Scientist: The target is a SUI1 domain-containing protein from Nosematidae: MENGLSEQEIKLIKIKVQHVRNKKITKIENIPSGDCDRVLDILKKKMACGGSKHADGTIQIQGDKTHTDIVNIIKTLVEGCRVEMNGRVS

The starting antibody Fv, numbered sequentially along each chain, is: VH: EVQLVQSGRGLVRPGGSLRLSCAASGFTISDASMSWVRQGPGMGLEWVSTILDGVDLSYYVDSVKGRFTISRDNSKDTLFLHMTSLRAEDTAVYYCAKLSRTEESTLYFDSWGQGTLVTVSS VL: DIVMTQSPSTLSASVGDRVTITCRASQSISYFLAWYQQKPGKAPKLLMYKASTLHTGVPSRFSGSGSGTEFTLTISSLQTDDFATYYCQKLGIRTFTFGPGTKVEIK

Here is the predicted structure of the unmutated complex.
Amino acid sequence: MENGLSEQEIKLIKIKVQHVRNKKITKIENIPSGDCDRVLDILKKKMACGGSKHADGTIQIQGDKTHTDIVNIIKTLVEGCRVEMNGRVS
Amino acid sequence: EVQLVQSGRGLVRPGGSLRLSCAASGFTISDASMSWVRQGPGMGLEWVSTILDGVDLSYYVDSVKGRFTISRDNSKDTLFLHMTSLRAEDTAVYYCAKLSRTEESTLYFDSWGQGTLVTVSS
Amino acid sequence: DIVMTQSPSTLSASVGDRVTITCRASQSISYFLAWYQQKPGKAPKLLMYKASTLHTGVPSRFSGSGSGTEFTLTISSLQTDDFATYYCQKLGIRTFTFGPGTKVEIK
């Protein structure tokens, strides 16, 4: 990282697919608490899926959404972040 | 090359309405966040409104909420600012601007239109 | 709400001078700051973003530094083309705040 900045100053949002029984969900971690409701509402509408938020700042939505524009949507809605998905940070 | 060409100046009475336009070339307007920034006579720059790319969201400075509406026509690559209930303090040069996004999801103004003078006077 | 201030408000200088302009934020903004140049009757032009990253085509005599709450713009050897007003700006996605400007005038 150039200029000596640490990962602690930039929010690193993590997107993972989790298998629950025979279903997939997409988990989105480290969304700032002030952004969670907006991010969840937009993702549910854009992806036409269900979802919920948890007290720990995790959002989950139905299905495997890693093949959608989810990274760009999150980066449009969350200030000061980078997104890690499938081992890549963007 | 990115270019933003704005509509000509407007003279409006208090309480009146005006629509500003900003024609984009050198990029597709739906691929970028776009803003209006104004500058009163002898004053500094004041952000007015932004329309975000990729989502259906727009933001406004408090002083114009409920009176101004930012919109775009993607088929014509044109940004608009619809202004109603205009006041004397809305007198300014209005710039449209294209935003770029850093890797850390913050926005800055990388290209500016030539400006449109709006005068709100009796 | 973050307040941006700039100092000095006006600066008189001669061609060849080293000029330093300061921008301060009321809260930490990390390195999320841009600088713009504006000449009378013209639109602003981007000079740099992320505190120190020069925009394409900006002469190397312009440099930026700082993080957190205090930032500087430096012109190492002032040219006639550099007499203008300079604005800092906090980068954001929902709201954007400009500093009040610093006017650089001929001495």

All structures and outcomes here are computed predictions, and real binding may differ.

What happens with VH S105A and VL S30I?

Colleague: The pair is predicted to impair binding severely. In the starting design, VH Ser105 hydrogen-bonds to the target backbone at Lys75, Gly80 and Cys81, and VL Ser30 to target Glu9. Both hydroxyls disappear, but the mutant has no reliable pose to show which loss matters.

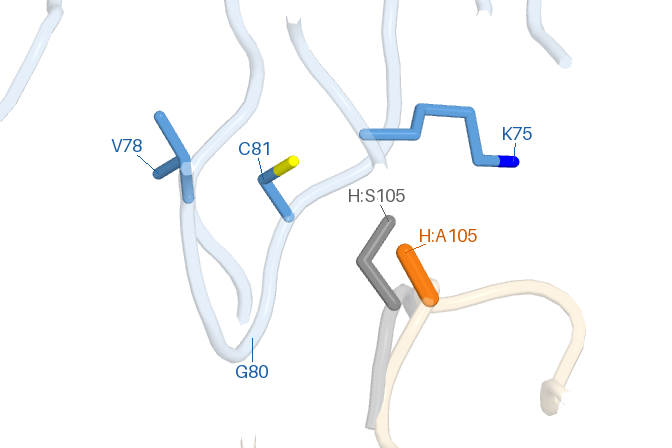
VH S105A overlaid on the earlier pose, with the old side chain gray, the new orange, and target Lys75, Gly80 and Cys81 blue. Only one of the repeated predictions is pictured each time, with dashes for its possible hydrogen bonds; the description keeps to bonds found in a majority of the models.

Scientist: And VH Y59F and E104M with VL G92L and I93F?

Colleague: That comes out far behind the start. VH Glu104 originally lies against target Ile10 and Arg82, and VL Ile93 against target Leu77, Val78 and Glu79. Reshaping them may spoil the fit, though the new contacts are uncertain.

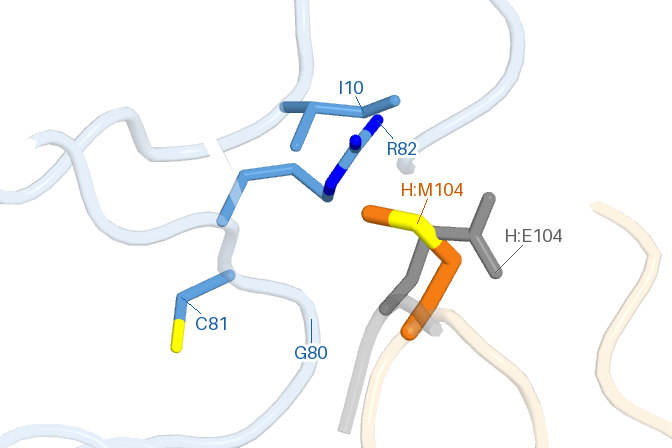
VH E104M with target Ile10, Gly80, Cys81 and Arg82.

Scientist: What about VH L52W with VL F32I, L91P and G92W?

Colleague: Predicted binding suffers badly, and no clear arrangement emerges. VH Leu52 normally meets target Thr76, and VL Phe32 target Ile10. Two tryptophans could crowd the interface, while proline could distort its loop.

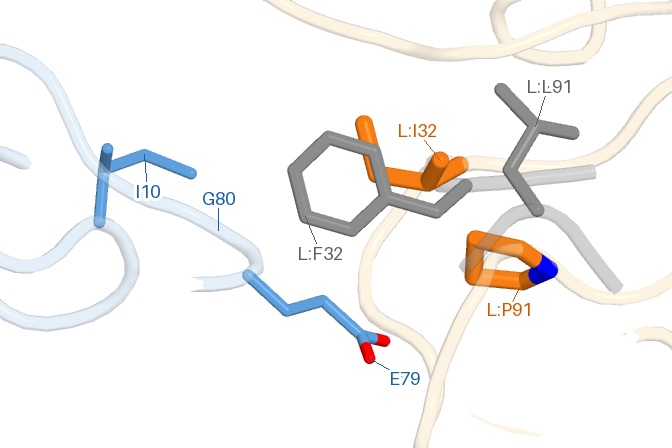
VL F32I and L91P overlaid on the earlier pose, with target Ile10, Glu79 and Gly80.

Scientist: How do VH E103H, E104Y and S105F fare with VL G92Y?

Colleague: They fall far behind, without a dependable pose. The three original VH residues hydrogen-bond along the target, and VH Glu103 forms a salt bridge with target Arg82. Rings probably obstruct such a close approach.

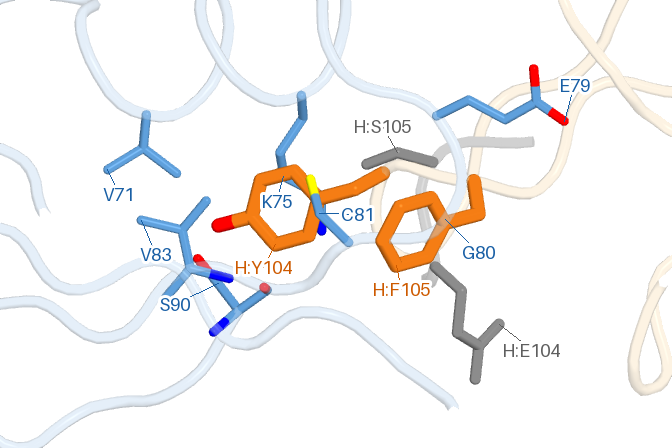
VH E104Y and S105F overlaid on the earlier pose, with target Lys75, Gly80 and Cys81.

Scientist: What do VH G54T and L57Y do?

Colleague: They are predicted to improve binding, giving a new working design. VH Thr54 keeps glycine's backbone hydrogen bond to target Lys46, adds a bond to target Asn72, and rests against target Asn72 and Ile73. VH Tyr57 reaches target Ile42 as well as Arg38. Covering more of these helices may outweigh the contacts lost at target Leu77.

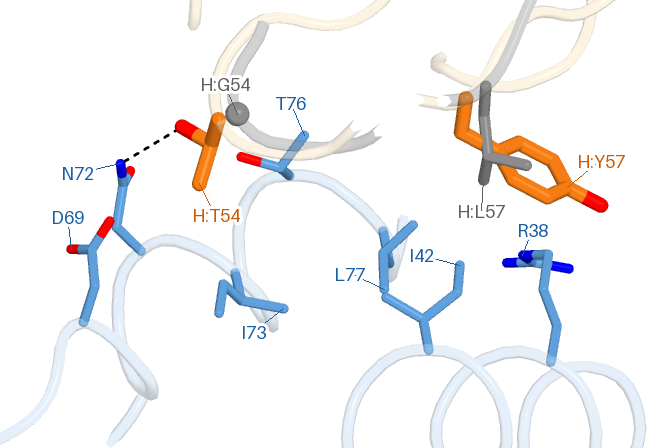
VH G54T and L57Y with target Arg38, Ile42, Asn72 and Ile73.

Scientist: From there, what about VH L52Y and V55I with VL K90H?

Colleague: The prediction puts that far behind. VL His90 offers target Glu79 a hydrogen bond in place of lysine's salt bridge. VH Tyr52 and VH Ile55 both touch target Thr76, while VH Thr54 loses its bonds to target Lys46 and Asn72, suggesting that bulkier neighbors displace it.

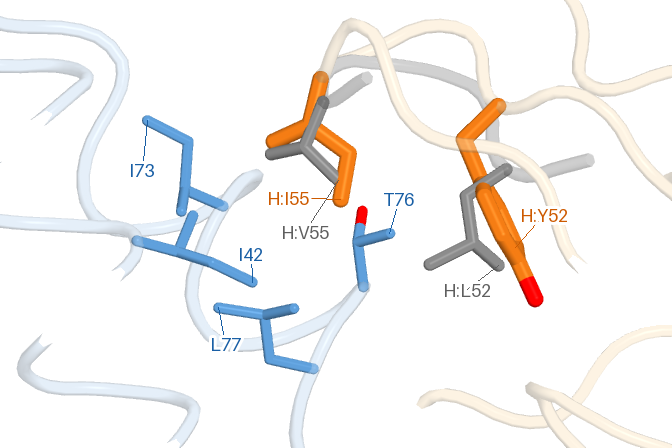
VH V55I and L52Y with target Ile42, Ile73 and Thr76.

Scientist: And VH Y57F with VL K90L, L91Y and R94K?

Colleague: Modelled binding is greatly impaired, and the placement is unresolved. VL Lys90 and VL Arg94 ordinarily pair with target Glu79 and Asp35, respectively. Leucine cannot form the first salt bridge, one plausible cost among four substitutions.

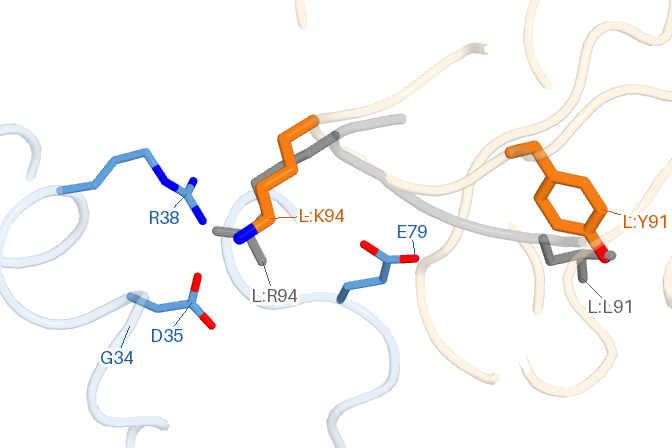
VL R94K and L91Y with target Asp35, Arg38 and Glu79.

Scientist: What comes of VH L52D, Y59I and S105G?

Colleague: They come out far behind, with no trustworthy pose. Aspartate puts charge where leucine meets target Thr76, isoleucine lacks tyrosine's hydroxyl for bonding to target Arg38, and glycine removes the side chain against target Lys75. Any could contribute.

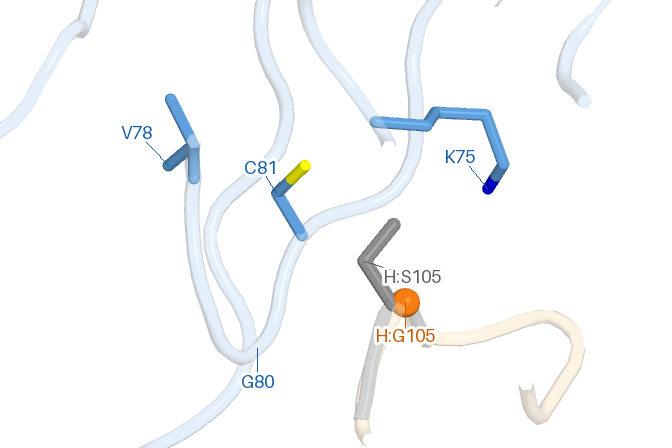
VH S105G overlaid on the earlier pose, with target Lys75, Gly80 and Cys81.

Scientist: How about VH E104V with VL I93K?

Colleague: This is expected to impair binding sharply. Valine keeps glutamate's backbone bonds to target Gly80 and Cys81, and lysine still lies along target Val78 and Glu79. However, the backbone bond from VL 93 to target Glu79 goes, as do VH Ser105's bonds to target Gly80 and Cys81, so both loops may sit less snugly.

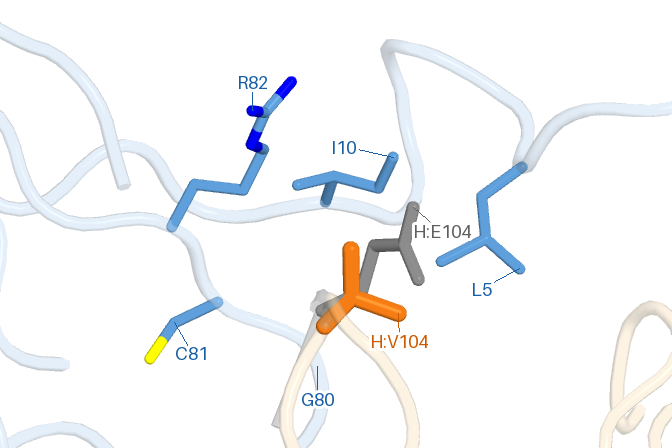
VH E104V with target Ile10, Gly80, Cys81 and Arg82.

Scientist: What about VH V55I, R101Y and S105N?

Colleague: That mutant lands far behind and cannot be placed reliably. It replaces VH Arg101, which hydrogen-bonds to target Asn72 and Thr76, and asparagine may be too large for serine's spot against the target backbone.

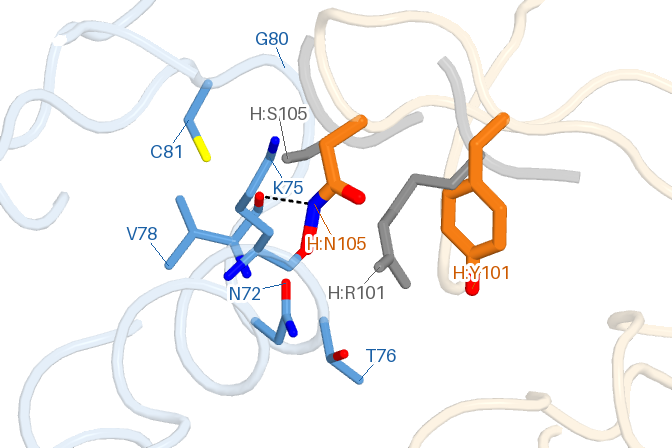
VH S105N and R101Y with target Asn72, Lys75, Thr76 and Cys81.

Scientist: And VH R101Q and S105Y with VL R94D?

Colleague: Again predicted binding drops steeply, leaving the geometry unclear. Aspartate could repel target Asp35, VL Arg94's salt-bridge partner. Glutamine shortens the reach toward target Asn72 and Thr76, and tyrosine probably overfills serine's space.

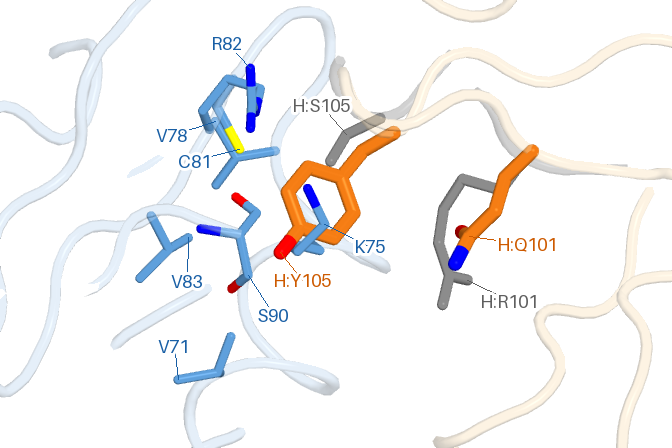
VH S105Y and R101Q overlaid on the earlier pose, with target Lys75, Cys81 and Arg82.

Scientist: What happens with VH T54L plus VL S28R and S30I?

Colleague: This comes out ahead in the prediction and becomes the working design. Neither VL serine has a steady contact beforehand, whereas VL Arg28 forms a salt bridge with target Glu9 and VL Ile30 rests on target Ser6 and Glu9. VH Leu54 gives up threonine's hydrogen bond to target Asn72 but keeps its packing and backbone bond. The added grip around target Glu9 may explain the gain, though no substitution is isolated.

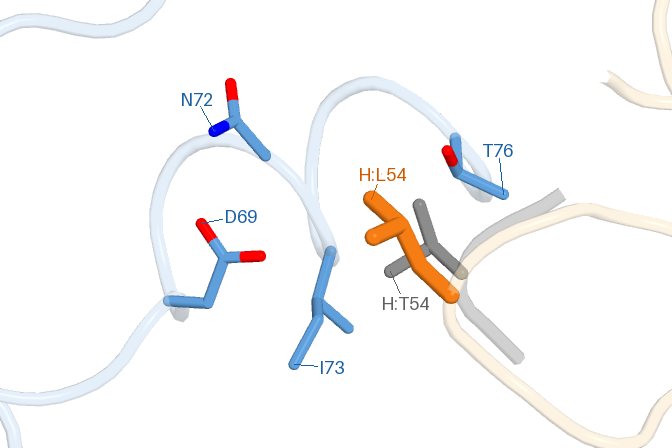
VH T54L with target Asp69, Asn72, Ile73 and Thr76.

Scientist: How do VH E103L and S105G compare with that?

Colleague: They trail far behind in the prediction. Leucine preserves the backbone bond to target Lys75 but removes a negative charge. Glycine only grazes that lysine and loses serine's hydrogen bonds, perhaps loosening the loop.

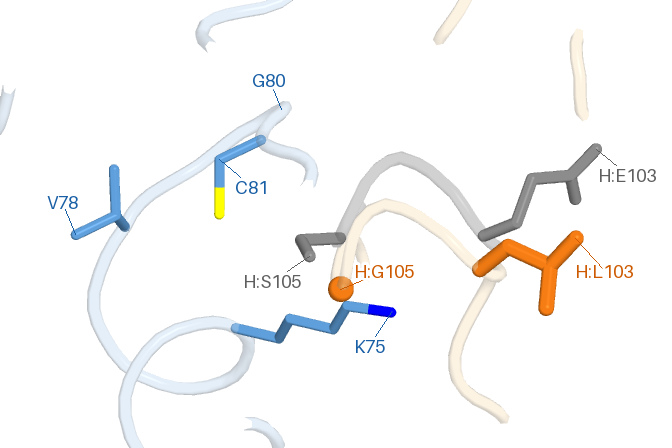
VH S105G and E103L with target Lys75, Gly80 and Cys81.

Scientist: What about VH E104R with VL Y31F?

Colleague: The pair is predicted to impair binding. Phenylalanine gains packing against target Leu5, Glu79 and Gly80. But arginine brings positive charge near target Arg82, and glutamate's backbone bonds to target Gly80 and Cys81 vanish, which likely costs more.

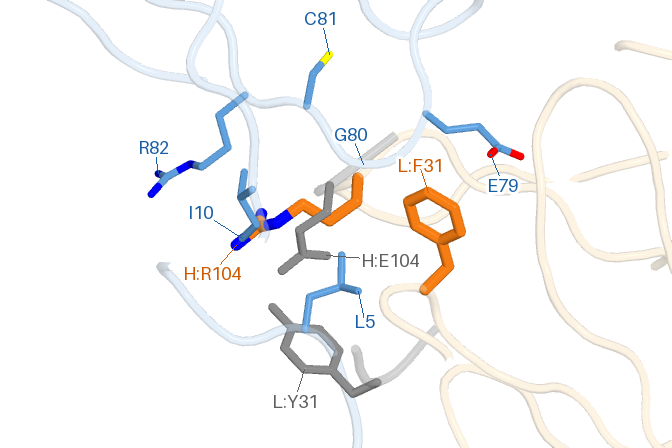
VH E104R and VL Y31F with target Leu5, Gly80, Cys81 and Arg82.

Scientist: And VH D53E and S105A with VL Y31F?

Colleague: That comes out behind. VH Glu53 touches target Thr76 without aspartate's hydrogen bond, and alanine stays against target Lys75 without serine's bonds. Phenylalanine's new contacts with target Glu79 and Gly80 apparently fail to compensate.

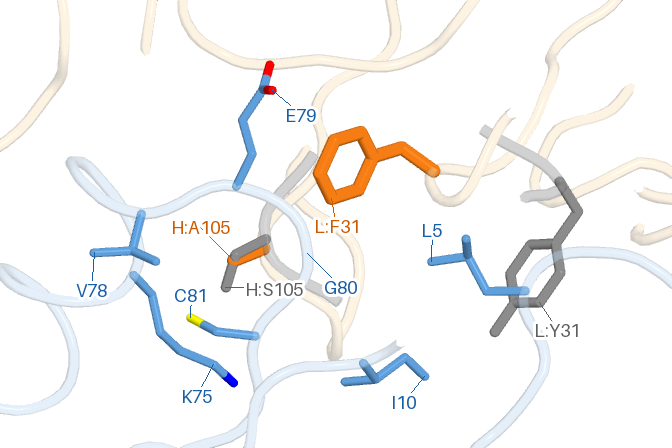
VH S105A and VL Y31F with target Lys75, Glu79 and Gly80.

Scientist: What about VH D53E, Y57L and S105A with VL Y31F?

Colleague: These are predicted to improve binding, and all four enter the working design. Only VH Y57L distinguishes this from the previous mutant, so restoring leucine tips the balance in this combination. It keeps tyrosine's contact with target Ile42 but leaves target Arg38. VH Ala105 holds against target Lys75, VH Glu53 only brushes target Thr76, and VL Phe31 meets target Ser6. VL Phe32 also regains target Ile10, and VL Arg94 its bond to the target Leu77 backbone. The antibody may settle differently, since leucine's own contacts do not explain the gain.

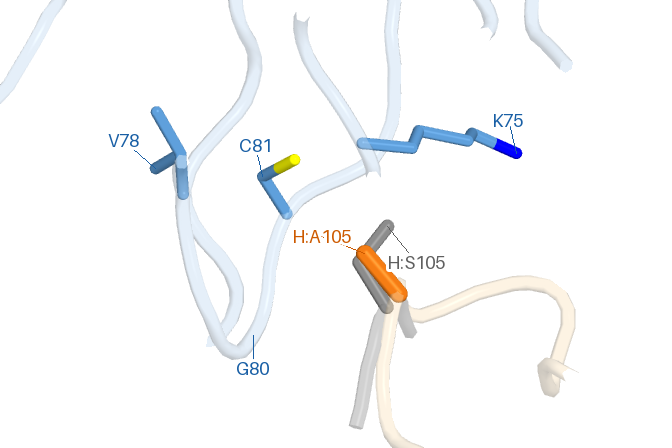
VH S105A with target Lys75, Val78, Gly80 and Cys81.

Scientist: How do VH T102S and A105G fare with VL F31Y?

Colleague: They fall behind in the prediction. Glycine loses alanine's packing against target Lys75, and tyrosine only skims target Ser6. VH 102 has no steady contact either way, so the other two are likelier causes.

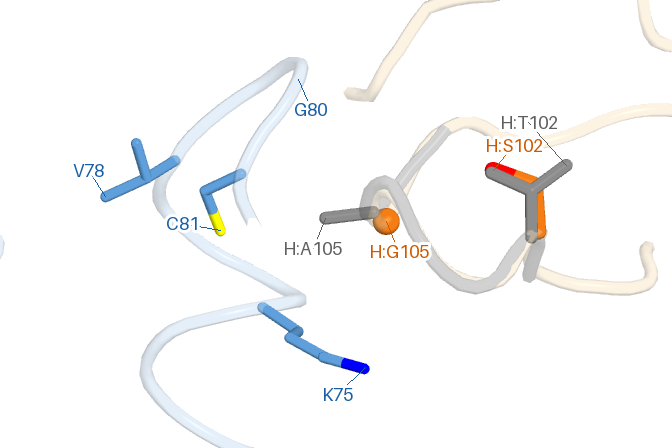
VH A105G and T102S with target Lys75, Gly80 and Cys81.

Scientist: And VH V55I with VL F31M and R94K?

Colleague: Computed binding is impaired. Isoleucine adds contact with target Lys46, and lysine pairs with target Asp35. Yet methionine loses phenylalanine's hold on target Ser6, and arginine's bond to the target Leu77 backbone disappears. Those losses may outweigh the new salt bridge.

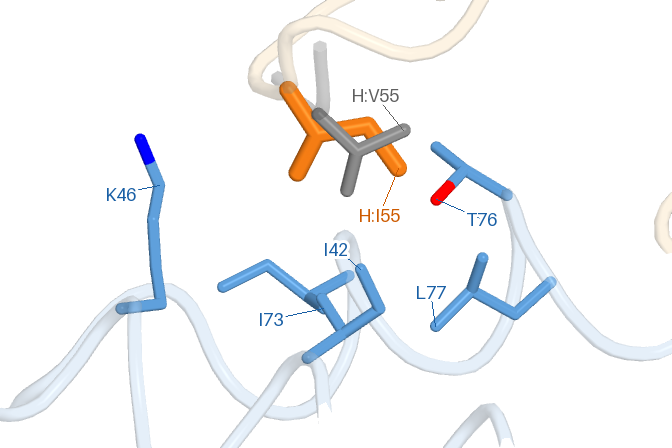
VH V55I with target Ile42, Lys46 and Leu77.

Scientist: Which design is best overall?

Colleague: The one carrying VH D53E, G54L and S105A with VL S28R, S30I and Y31F, which is far ahead of the start in the prediction and has a confidently modelled interface: VH: EVQLVQSGRGLVRPGGSLRLSCAASGFTISDASMSWVRQGPGMGLEWVSTILELVDLSYYVDSVKGRFTISRDNSKDTLFLHMTSLRAEDTAVYYCAKLSRTEEATLYFDSWGQGTLVTVSS VL: DIVMTQSPSTLSASVGDRVTITCRASQRIIFFLAWYQQKPGKAPKLLMYKASTLHTGVPSRFSGSGSGTEFTLTISSLQTDDFATYYCQKLGIRTFTFGPGTKVEIK

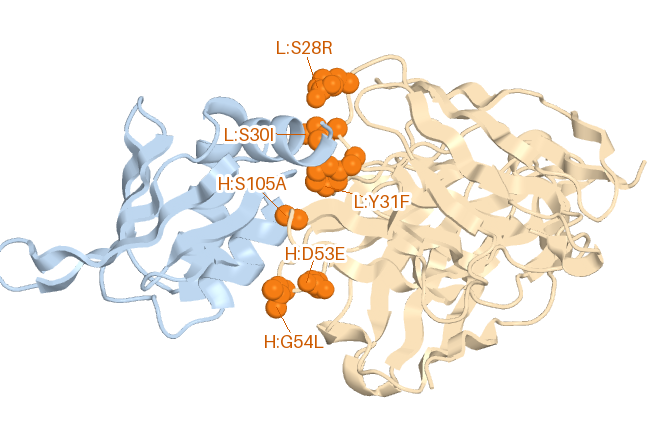
The final complex, with the target pale blue, the binder pale orange and side chains that differ from the start as orange spheres.

Scientist: What does this target want from a binder?

Colleague: The predictions favor aliphatic side chains at VH 54, 55 and 57, covering target Ile42, Ile73 and Leu77. They favor a closely fitting CDR-H3, with VH Arg101 bonding to target Asn72, VH Glu103 pairing with target Arg82, VH Glu104's backbone meeting target Gly80 and Cys81, and a small alanine or serine at VH 105.

VL Arg28 and VL Lys90 supply positive charges for target Glu9 and Glu79. Hydrophobic residues at VL 30 to 32 cover target Ser6 and Ile10, VL Ile93 lies along target Leu77 to Glu79, and VL Arg94 bonds to that stretch's backbone.

The predictions argue against glycine or bulk at VH 105, positive charge beside target Arg82, and replacing VL Lys90, although each warning comes from mutants with several substitutions.